The target is a DUF3227 domain-containing protein from Candidatus Bathyarchaeota archaeon.

Target sequence: MSRTQSFSQVLLECVDEGLSVLGNEPRQAVYQYLSTIHSLDREQIPDKVDEFAAGLKKALGGASRVIERLILKKLFQRIGSTFRETPDSEFTDYVSEAKRRFEITSTKHSDPLEGLRSKKGQVPS

Starting minibinder sequence: MDSLEKRLKNASDEELEEAKKKARKKYDKLIKIIDPDDPETYSILRPALIAFLYIYLMLEIILKKKKKK

Predicted complex (target, then binder):
């Protein structure tokens, strides 16, 4: 029961995989572009999802929606869900919903059988 | 590796800027053919589209780094 990836790590892996359809060198170039032009390092993406979406759009134009869709399909699959598009949702809205579901599953859903795995009482949240 | 990067480093800034504009123009033309709501996602990532994108990104990065100097 020690496979606790944070949502941030799961998201980063999904971003890596979505961009990998471009190939390894173009993926690296996208990360370098975001870092150099938009001051957004790969590790910051989970905290700055709106900046990632904006930077990706400037880099790729209309193709950014294709990459975003690939990222989201993987992301929802990783959290045990199914990606469904709605007409009024943006990339950041979908990521926020995925994070919400991920955190609910992590805190509420798993508890009835895991009484022996409770944290020590010294951890502030 | 045939080193597109080596060729780009040897070119003048004016040559790099022109190559960047040409690559982006070709990329943008290909993107206009693509319907972003089309479920056939892979077609817009065709190798030519990706190649022009890659050239554009690398030139943006290289020129930005030279400008910081």
């Amino acid at each position: 029961m020690s496979r606790t990836q944070s949502f941030s790590q799961v998201l980063l892996e999904c971003v890596d995989e979505g961009l990998s359809v471009l190939g390894n060198e173009p993926r690296q170039a996208v990360y370098q572009y975001l870092s150099t032009i938009h001051s957004l390092d790969r590790e910051q993406i989970p905290d700055k999802v709106d900046e990632f979406a904006a930077g990706l759009k400037k880099a790729l134009g209309g193709a950014s929606r294709v990459i975003e869709r690939l990222i989201l399909k993987k992301l929802f699959q990783r959290i045990g869900s199914t990606f469904r598009e709605t007409p009024d949702s943006e990339f950041t809205d979908y990521v926020s919903e995925a994070k919400r579901r991920f955190e609910i599953t992590s805190t509420k859903h798993s508890d009835p059988l895991e009484g022996l795995r409770s944290k020590k009482g010294q951890v502030p949240s | 590796m045939d080193s597109l990067e080596k060729r780009l480093k040897n070119a003048s800034d004016e040559e790099l800027e022109e190559a960047k504009k040409k690559a982006r123009k070709k990329y943008d033309k290909l993107i206009k053919i693509i319907d972003p709501d089309d479920p056939e996602t892979y077609s817009i990532l065709r190798p030519a589209l990706i190649a022009f994108l890659y050239i554009y990104l690398m030139l943006e990065i290289i020129l930005k780094k030279k400008k910081k100097k």

All structures and outcomes here are computed rather than measured, so real binding may differ.

## Trial 1

We begin by changing the binder's isoleucine 31 to tyrosine and leucine 57 to phenylalanine. Ile31 rests against target Ala63, and Leu57 against target Ala29, Val30 and Tyr33. The modelled interface deteriorates sharply, and we keep the starting design. The variant cannot be placed reliably, so we have no contacts to read, but either ring may be too bulky.

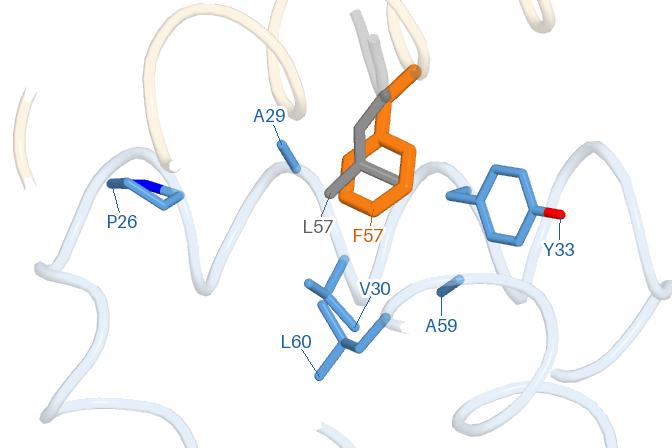
Leucine 57 to phenylalanine, with the old side chain gray, the new one orange, and target residues including Ala29, Val30 and Tyr33 blue. Only one of the repeated predictions is pictured each time, with dashes for its possible hydrogen bonds; the discussion ignores those that don't recur across predictions.

## Trial 2

Next come arginine 24 to leucine, leucine 45 to isoleucine, leucine 53 to proline and tyrosine 54 to phenylalanine. Arg24 hydrogen-bonds to the target backbone at Lys58 and Ala59, while Leu45 has no regular partner. Leu53 meets target Leu22 and Leu60, and Tyr54 covers target Glu25, Pro26 and Ala29. Predicted binding is far weaker, and nothing is kept. Proline inside the binder's third helix is a natural suspect, though leucine also cannot make arginine's hydrogen bonds.

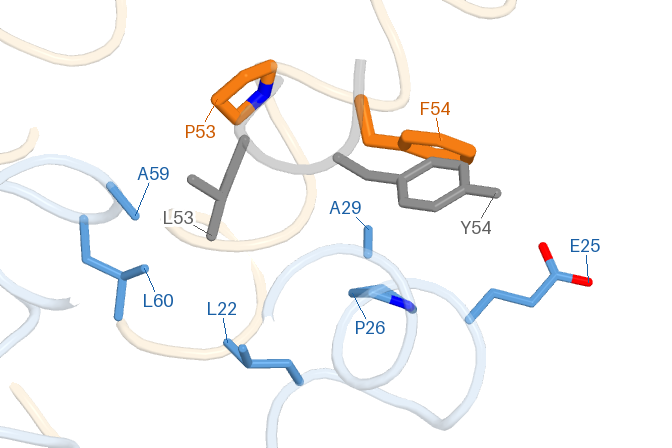
Tyrosine 54 to phenylalanine and leucine 53 to proline, overlaid on the earlier pose near target Leu22, Pro26 and Leu60.

## Trial 3

Now we change methionine 58 to proline and lysine 64 to glycine. Met58 grazes target Ala29, and Lys64 lies along target Thr36 and Ile37. The modelled interface deteriorates badly, so we drop both. Proline and glycine each tend to destabilize helices, and this helix supplies most of the binder's contacting residues.

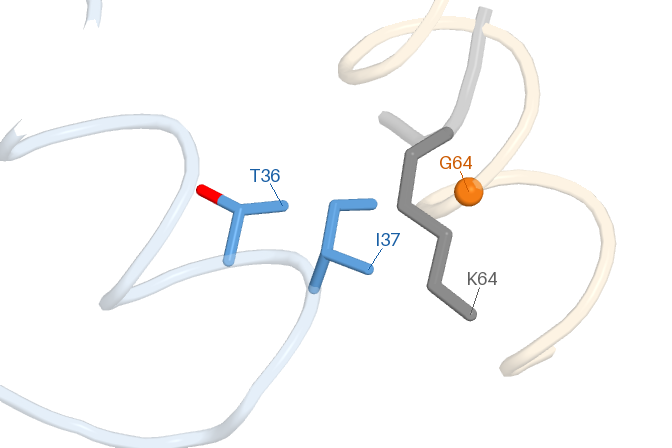
Lysine 64 to glycine, beside target Thr36 and Ile37.

## Trial 4

Consider tyrosine 27 to arginine with leucine 57 to lysine. Tyr27 leans on target Leu60 and hydrogen-bonds to its backbone, while Leu57 sits among target Ala29, Val30 and Tyr33. This pair gives much weaker predicted binding and is discarded. Burying positive charges against these largely nonpolar surfaces is probably costly.

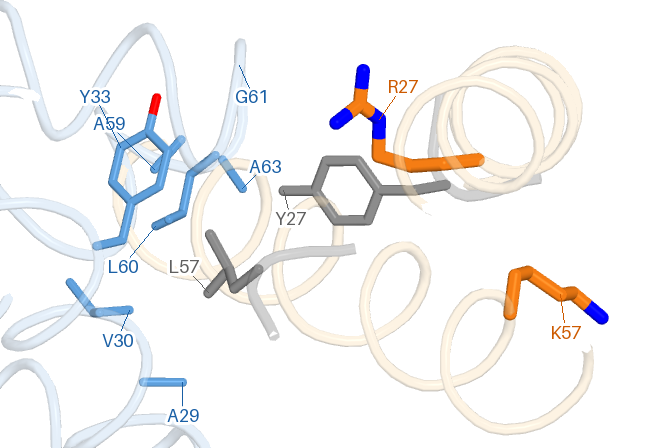
Leucine 57 to lysine and tyrosine 27 to arginine, overlaid on the earlier pose near target Val30, Tyr33 and Leu60.

## Trial 5

Here we have methionine 1 to tyrosine, arginine 24 to isoleucine, tyrosine 27 to methionine and isoleucine 44 to glutamate. Met1 brushes target Glu25, Arg24 and Tyr27 bond to the target backbone from Lys58 to Leu60, and Ile44 has no lasting contact. The modelled interface deteriorates severely, and the starting design stays. Losing both side chains that hydrogen-bond to that stretch is a plausible cause.

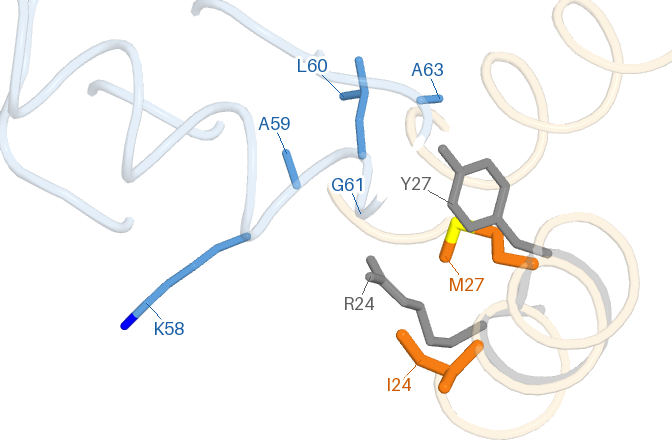
Arginine 24 to isoleucine and tyrosine 27 to methionine, overlaid on the earlier pose near target Lys58, Ala59 and Leu60.

## Trial 6

We turn to isoleucine 61 to valine and lysine 64 to arginine. Ile61 contacts target Gln32 and Tyr33, and Lys64 contacts target Thr36 and Ile37. Predicted binding is essentially unchanged, and neither edit is adopted. Both replacements keep those partners, while Val61 also reaches target Thr36 and Arg64 hydrogen-bonds to its backbone. Similar chemistry seems tolerated here, but extra contacts need not bring a gain.

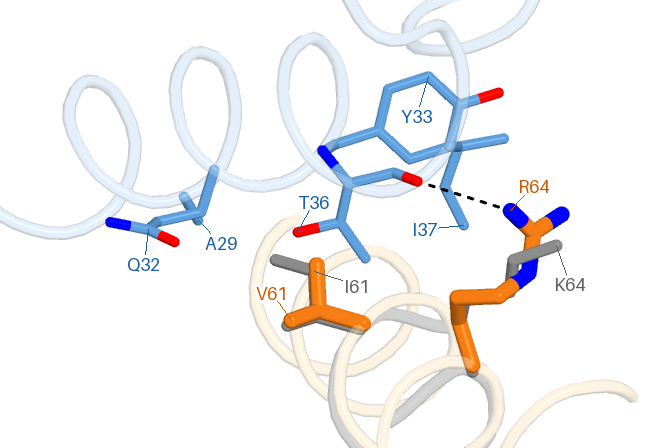
Isoleucine 61 to valine and lysine 64 to arginine, with target Gln32, Tyr33, Thr36 and Ile37.

## Trial 7

The next pair is leucine 53 to tyrosine and tyrosine 56 to methionine. Leu53 nestles against target Leu22 and Leu60, whereas Tyr56 only skims target Ala59. We get far weaker predicted binding and keep neither. The space by the two target leucines may not accept a larger ring with a polar tip.

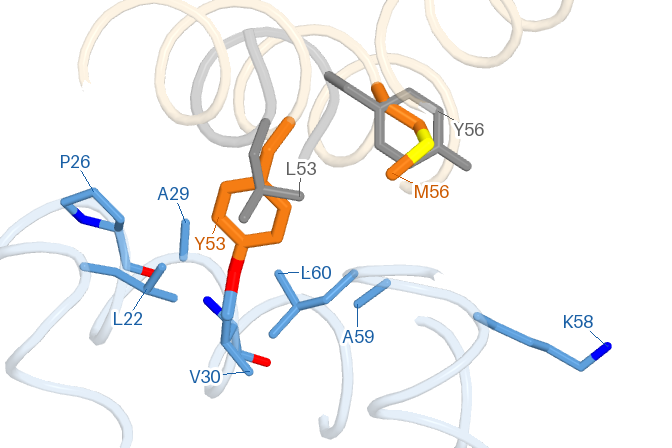
Leucine 53 to tyrosine and tyrosine 56 to methionine, with target Leu22, Ala59 and Leu60.

## Trial 8

This trial combines arginine 24 to methionine, aspartate 37 to tryptophan, isoleucine 44 to threonine and glutamate 60 to methionine. Arg24 bonds to the target backbone, Asp37 forms a salt bridge with target Arg65, Ile44 has no consistent partner, and Glu60 lies against target Tyr33. The modelled interface deteriorates greatly, and the set is dropped. Giving up the hydrogen bonds and the salt bridge together could account for that.

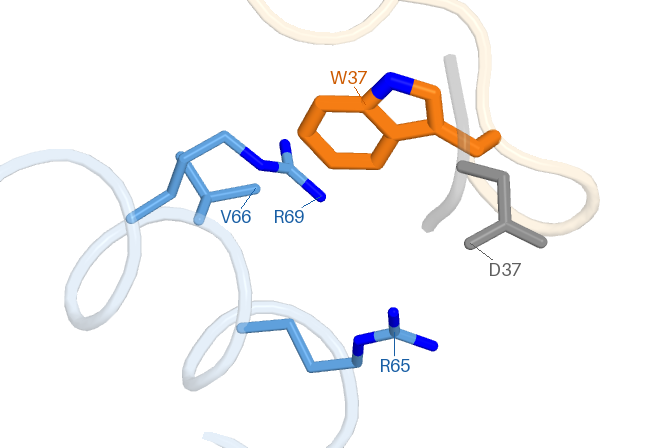
Aspartate 37 to tryptophan, overlaid on the earlier pose near target Arg65, Val66 and Arg69.

## Trial 9

Now take proline 36 to aspartate and isoleucine 61 to methionine. Pro36, in a binder loop, lightly touches target Gly62, Arg65 and Arg69, while Ile61 meets target Gln32 and Tyr33. Predicted binding comes out much weaker, so the starting design remains the best design so far. The loop may need proline's stiffness, or methionine may fit poorly, and we cannot separate the two.

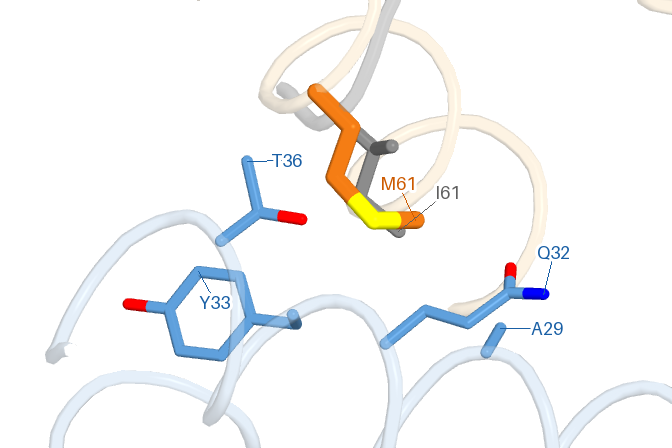
Isoleucine 61 to methionine, beside target Gln32 and Tyr33.

## Trial 10

We change isoleucine 50 to valine and lysine 68 to glutamine. Ile50 sits against target Leu22 and Pro26, and Lys68 makes no sustained contact. The modelled interface improves, and both edits go forward. Val50 retains only target Pro26, and Gln68 finds no regular partner, so the contacts do not explain the gain.

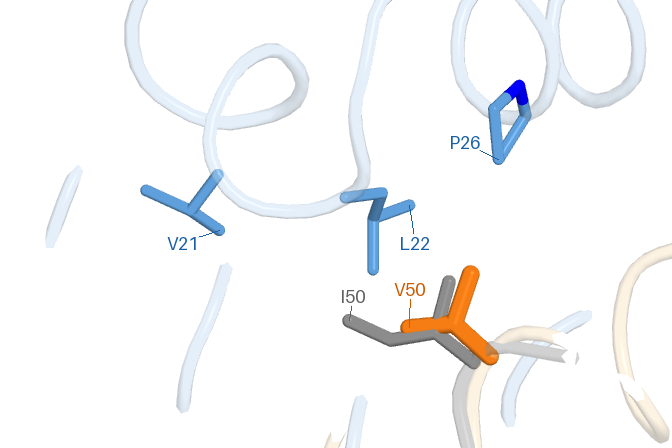
Isoleucine 50 to valine, with target Val21, Leu22 and Pro26.

## Trial 11

On that background come aspartate 37 to leucine and lysine 65 to histidine. In this design, Asp37 pairs with target Arg69, and the binder's Lys65 rests on target Thr36. Predicted binding is weaker, and we leave both edits behind. Leu37 has no stable contact and His65 only grazes Thr36, so the lost salt bridge, the looser packing or both may be responsible.

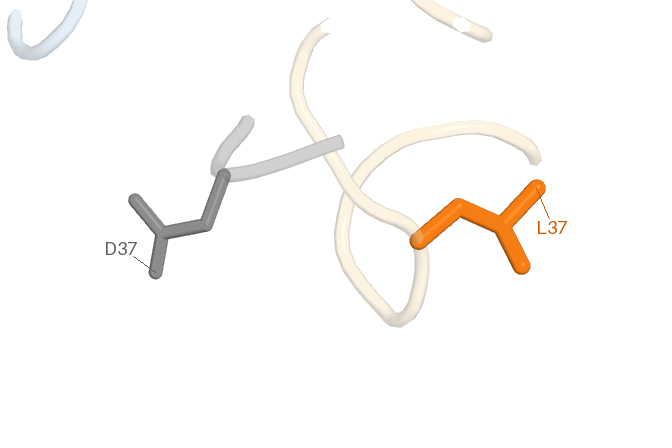
Aspartate 37 to leucine, with the old binder overlaid on the new pose and no target residue near enough to draw.

## Trial 12

Next are leucine 53 to aspartate and glutamate 60 to aspartate. Leu53 contacts target Leu22 and Leu60, and Glu60 contacts target Tyr33. The modelled interface deteriorates steeply, and neither edit survives. A carboxylate between two leucines is the likelier problem, since it would shed water without gaining a polar partner.

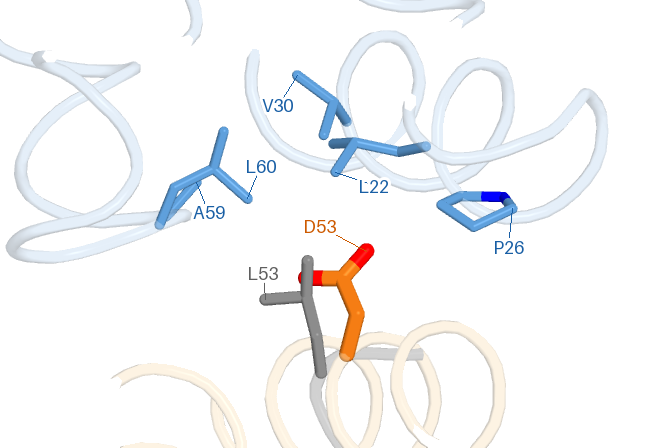
Leucine 53 to aspartate, near target Leu22 and Leu60.

## Trial 13

Within the binder's loop, we change serine 43 to glycine and leucine 45 to arginine. Neither original residue contacts the target consistently. Predicted binding is stronger, making this the best design so far. Gly43 has no regular partner, and Arg45 just brushes target Val21.

Elsewhere, binder Thr41 now meets target Val66, and the backbone of binder Pro36 hydrogen-bonds to target Arg69. Binder Ile31 shifts from target Ala63 to Gly61, and binder Arg46 loses its hydrogen bond to the backbone of target Val21. The benefit may be indirect, with the loop settling differently.

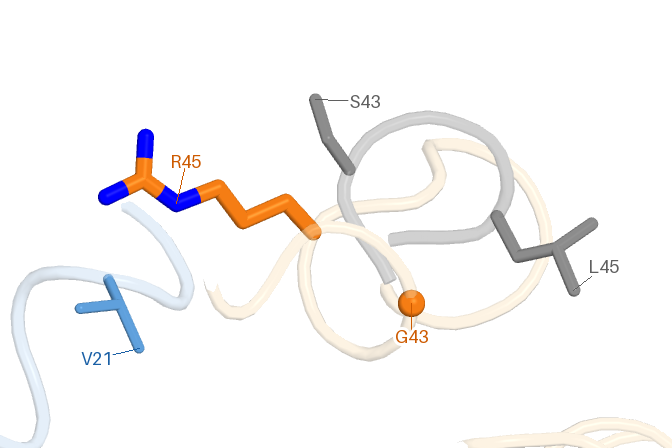
Leucine 45 to arginine and serine 43 to glycine near target Val21, with the old binder overlaid on the new pose.

## Trial 14

Now we pair valine 50 to isoleucine with glutamate 60 to alanine. Val50 touches target Pro26, and Glu60 touches target Tyr33. The modelled interface deteriorates, so we keep neither. Ile50 regains target Leu22 and Ala60 still reaches Tyr33, but the new contacts of binder Ile31, Pro36 and Thr41 disappear as Arg46 recovers its bond. That rearrangement, or alanine's smaller surface, may explain the loss.

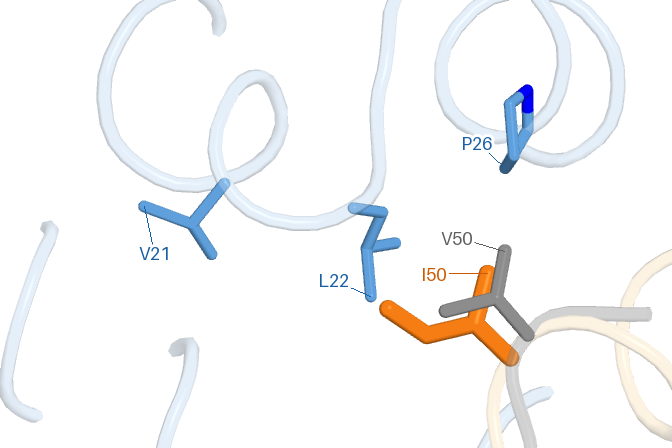
Valine 50 to isoleucine, with target Val21, Leu22 and Pro26.

## Trial 15

Here the edits are tyrosine 27 to valine, arginine 45 to aspartate, leucine 53 to alanine and lysine 65 to alanine. Tyr27 holds target Leu60, Arg45 skims target Val21, Leu53 meets target Leu22 and Leu60, and Lys65 meets target Thr36. Predicted binding is far weaker, and all four are discarded. Shrinking two side chains around target Leu60 probably leaves it poorly covered.

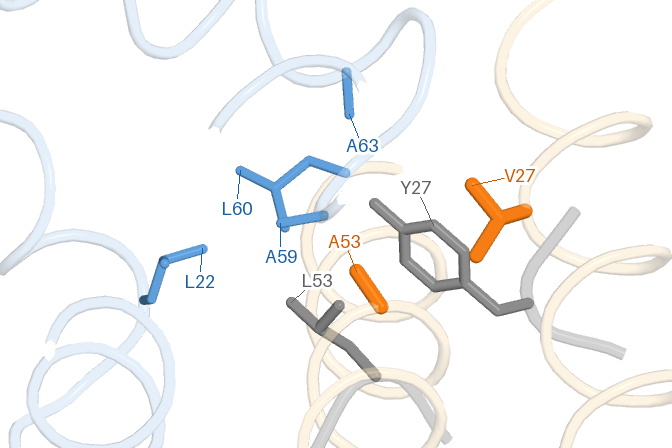
Leucine 53 to alanine and tyrosine 27 to valine, near target Leu22 and Leu60.

## Trial 16

Consider tyrosine 27 to phenylalanine with aspartate 35 to leucine. Tyr27 gives target Leu60 both packing and a hydrogen bond, while Asp35 has no lasting partner. Predicted binding stays about level, and the pair is not adopted. Phe27 keeps the packing without the bond, and Leu35 reaches target Ala63 and Val66. Binder Ile31 shifts to target Gly62 and Ala63, while binder Pro36 and Asp37 lose their bonds to target Arg69. The ring may matter more than its hydroxyl, though Leu35 could be masking a cost.

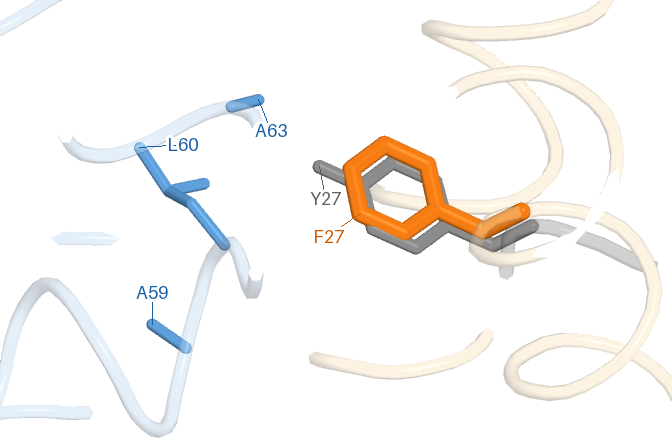
Tyrosine 27 to phenylalanine, with target Ala59, Leu60 and Ala63.

## Trial 17

We next change aspartate 2 to serine and proline 39 to glutamate, at positions with no persistent target contact. There is no clear change in predicted binding, so the best design so far stands. Glu39 forms a salt bridge with target Lys73, binder Val50 gains target Leu22, and binder Thr41 loses target Leu70. These changes may cancel, and a salt bridge exposed to water often adds little.

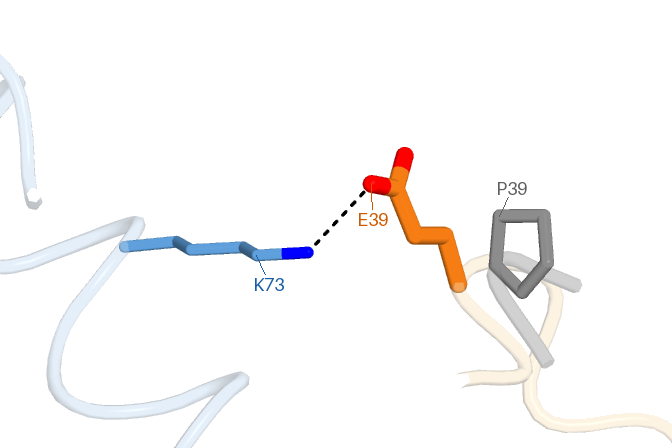
Proline 39 to glutamate, beside target Lys73.

## Trial 18

This trial brings isoleucine 31 to alanine, isoleucine 33 to glutamate, isoleucine 34 to valine and valine 50 to isoleucine. Ile31 rests on target Gly61, Ile33 has no regular partner, Ile34 grazes target Ala63 and Val66, and Val50 meets target Pro26. The modelled interface improves, and we carry all four forward.

Val34 settles against target Ala63, which Ala31 only brushes. Ile50 adds target Leu22, while binder Leu57 loses target Ala59. Smaller side chains may fit better around Ala63, but no edit is isolated, and isoleucine at 50 has now accompanied both a loss and a gain.

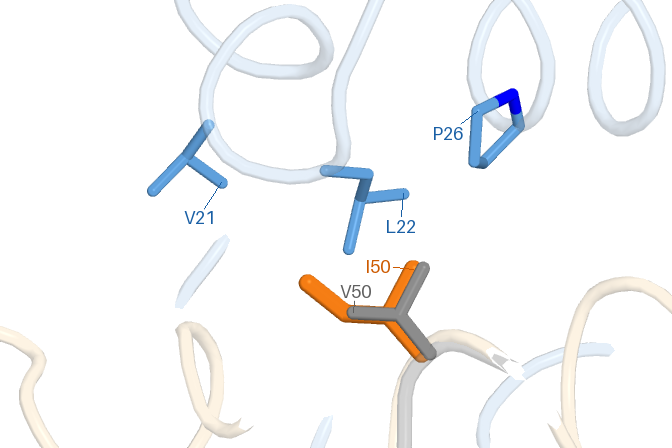
Valine 50 to isoleucine, beside target Val21, Leu22 and Pro26.

## Trial 19

Now come arginine 24 to glutamine, alanine 31 to proline, leucine 53 to phenylalanine and glutamate 60 to alanine. Arg24 bonds to the backbone of target Ala59, Ala31 skims target Ala63, Leu53 meets target Leu22 and Leu60, and Glu60 meets target Tyr33. Predicted binding is much weaker, and none is kept. Crowding at 53, proline in the second helix and a shorter reach at 24 are all plausible causes.

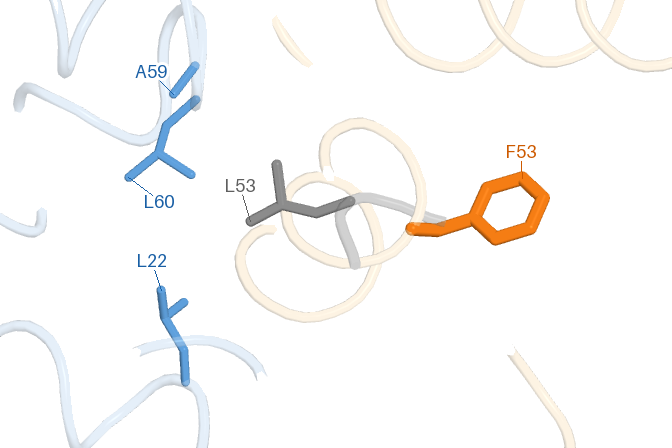
Leucine 53 to phenylalanine, with target Leu22, Ala59 and Leu60.

## What this target wants

The best design overall comes from trial 18: MDSLEKRLKNASDEELEEAKKKARKKYDKLAKEVDPDDPETYGIRRPALIAFLYIYLMLEIILKKKKQK

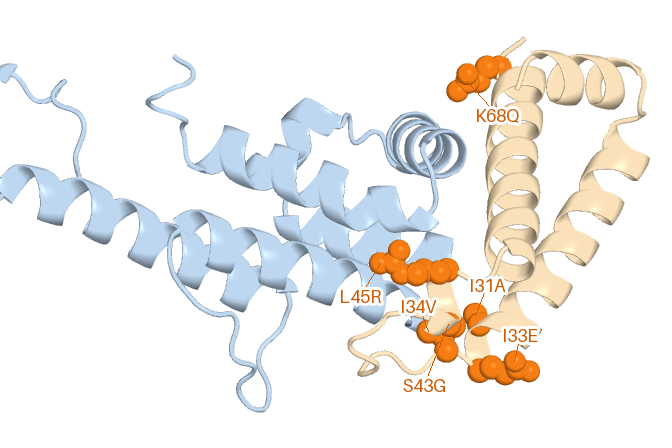
The whole final complex, with the target pale blue, the binder pale orange and side chains that differ from the start as orange spheres.

Its predicted binding is far stronger than at the start, and its interface is modelled with confidence. It carries Ala31, Glu33, Val34, Gly43, Arg45 and Gln68, with position 50 back at isoleucine.

The predictions favor an unbroken third helix in the binder, with Leu53 against target Leu22 and Leu60, Tyr54 over target Pro26, and Leu57 against target Ala29, Val30 and Tyr33. Glu60 also lies against that tyrosine. Isoleucine or valine appears acceptable at 50 and 61, as does lysine or arginine at 64. In the second helix, they favor Arg24 reaching the target backbone and an aromatic ring at 27 against target Leu60.

In the binder's loop, the favored arrangement puts Val34 on target Ala63 and bonds Pro36 and Asp37 to target Arg69. Binder Thr41, Ile44 and Arg45 together cover the target's nonpolar Val21, Leu22, Val66, Ile67 and Leu70.

Because edits always came in groups, these preferences are inferences. With that caution, the predictions favor adjusting the loop and its surroundings, while avoiding proline or glycine within the contacting helices, charges or aromatic rings at 53 and 57, and the loss of Arg24 or Asp37.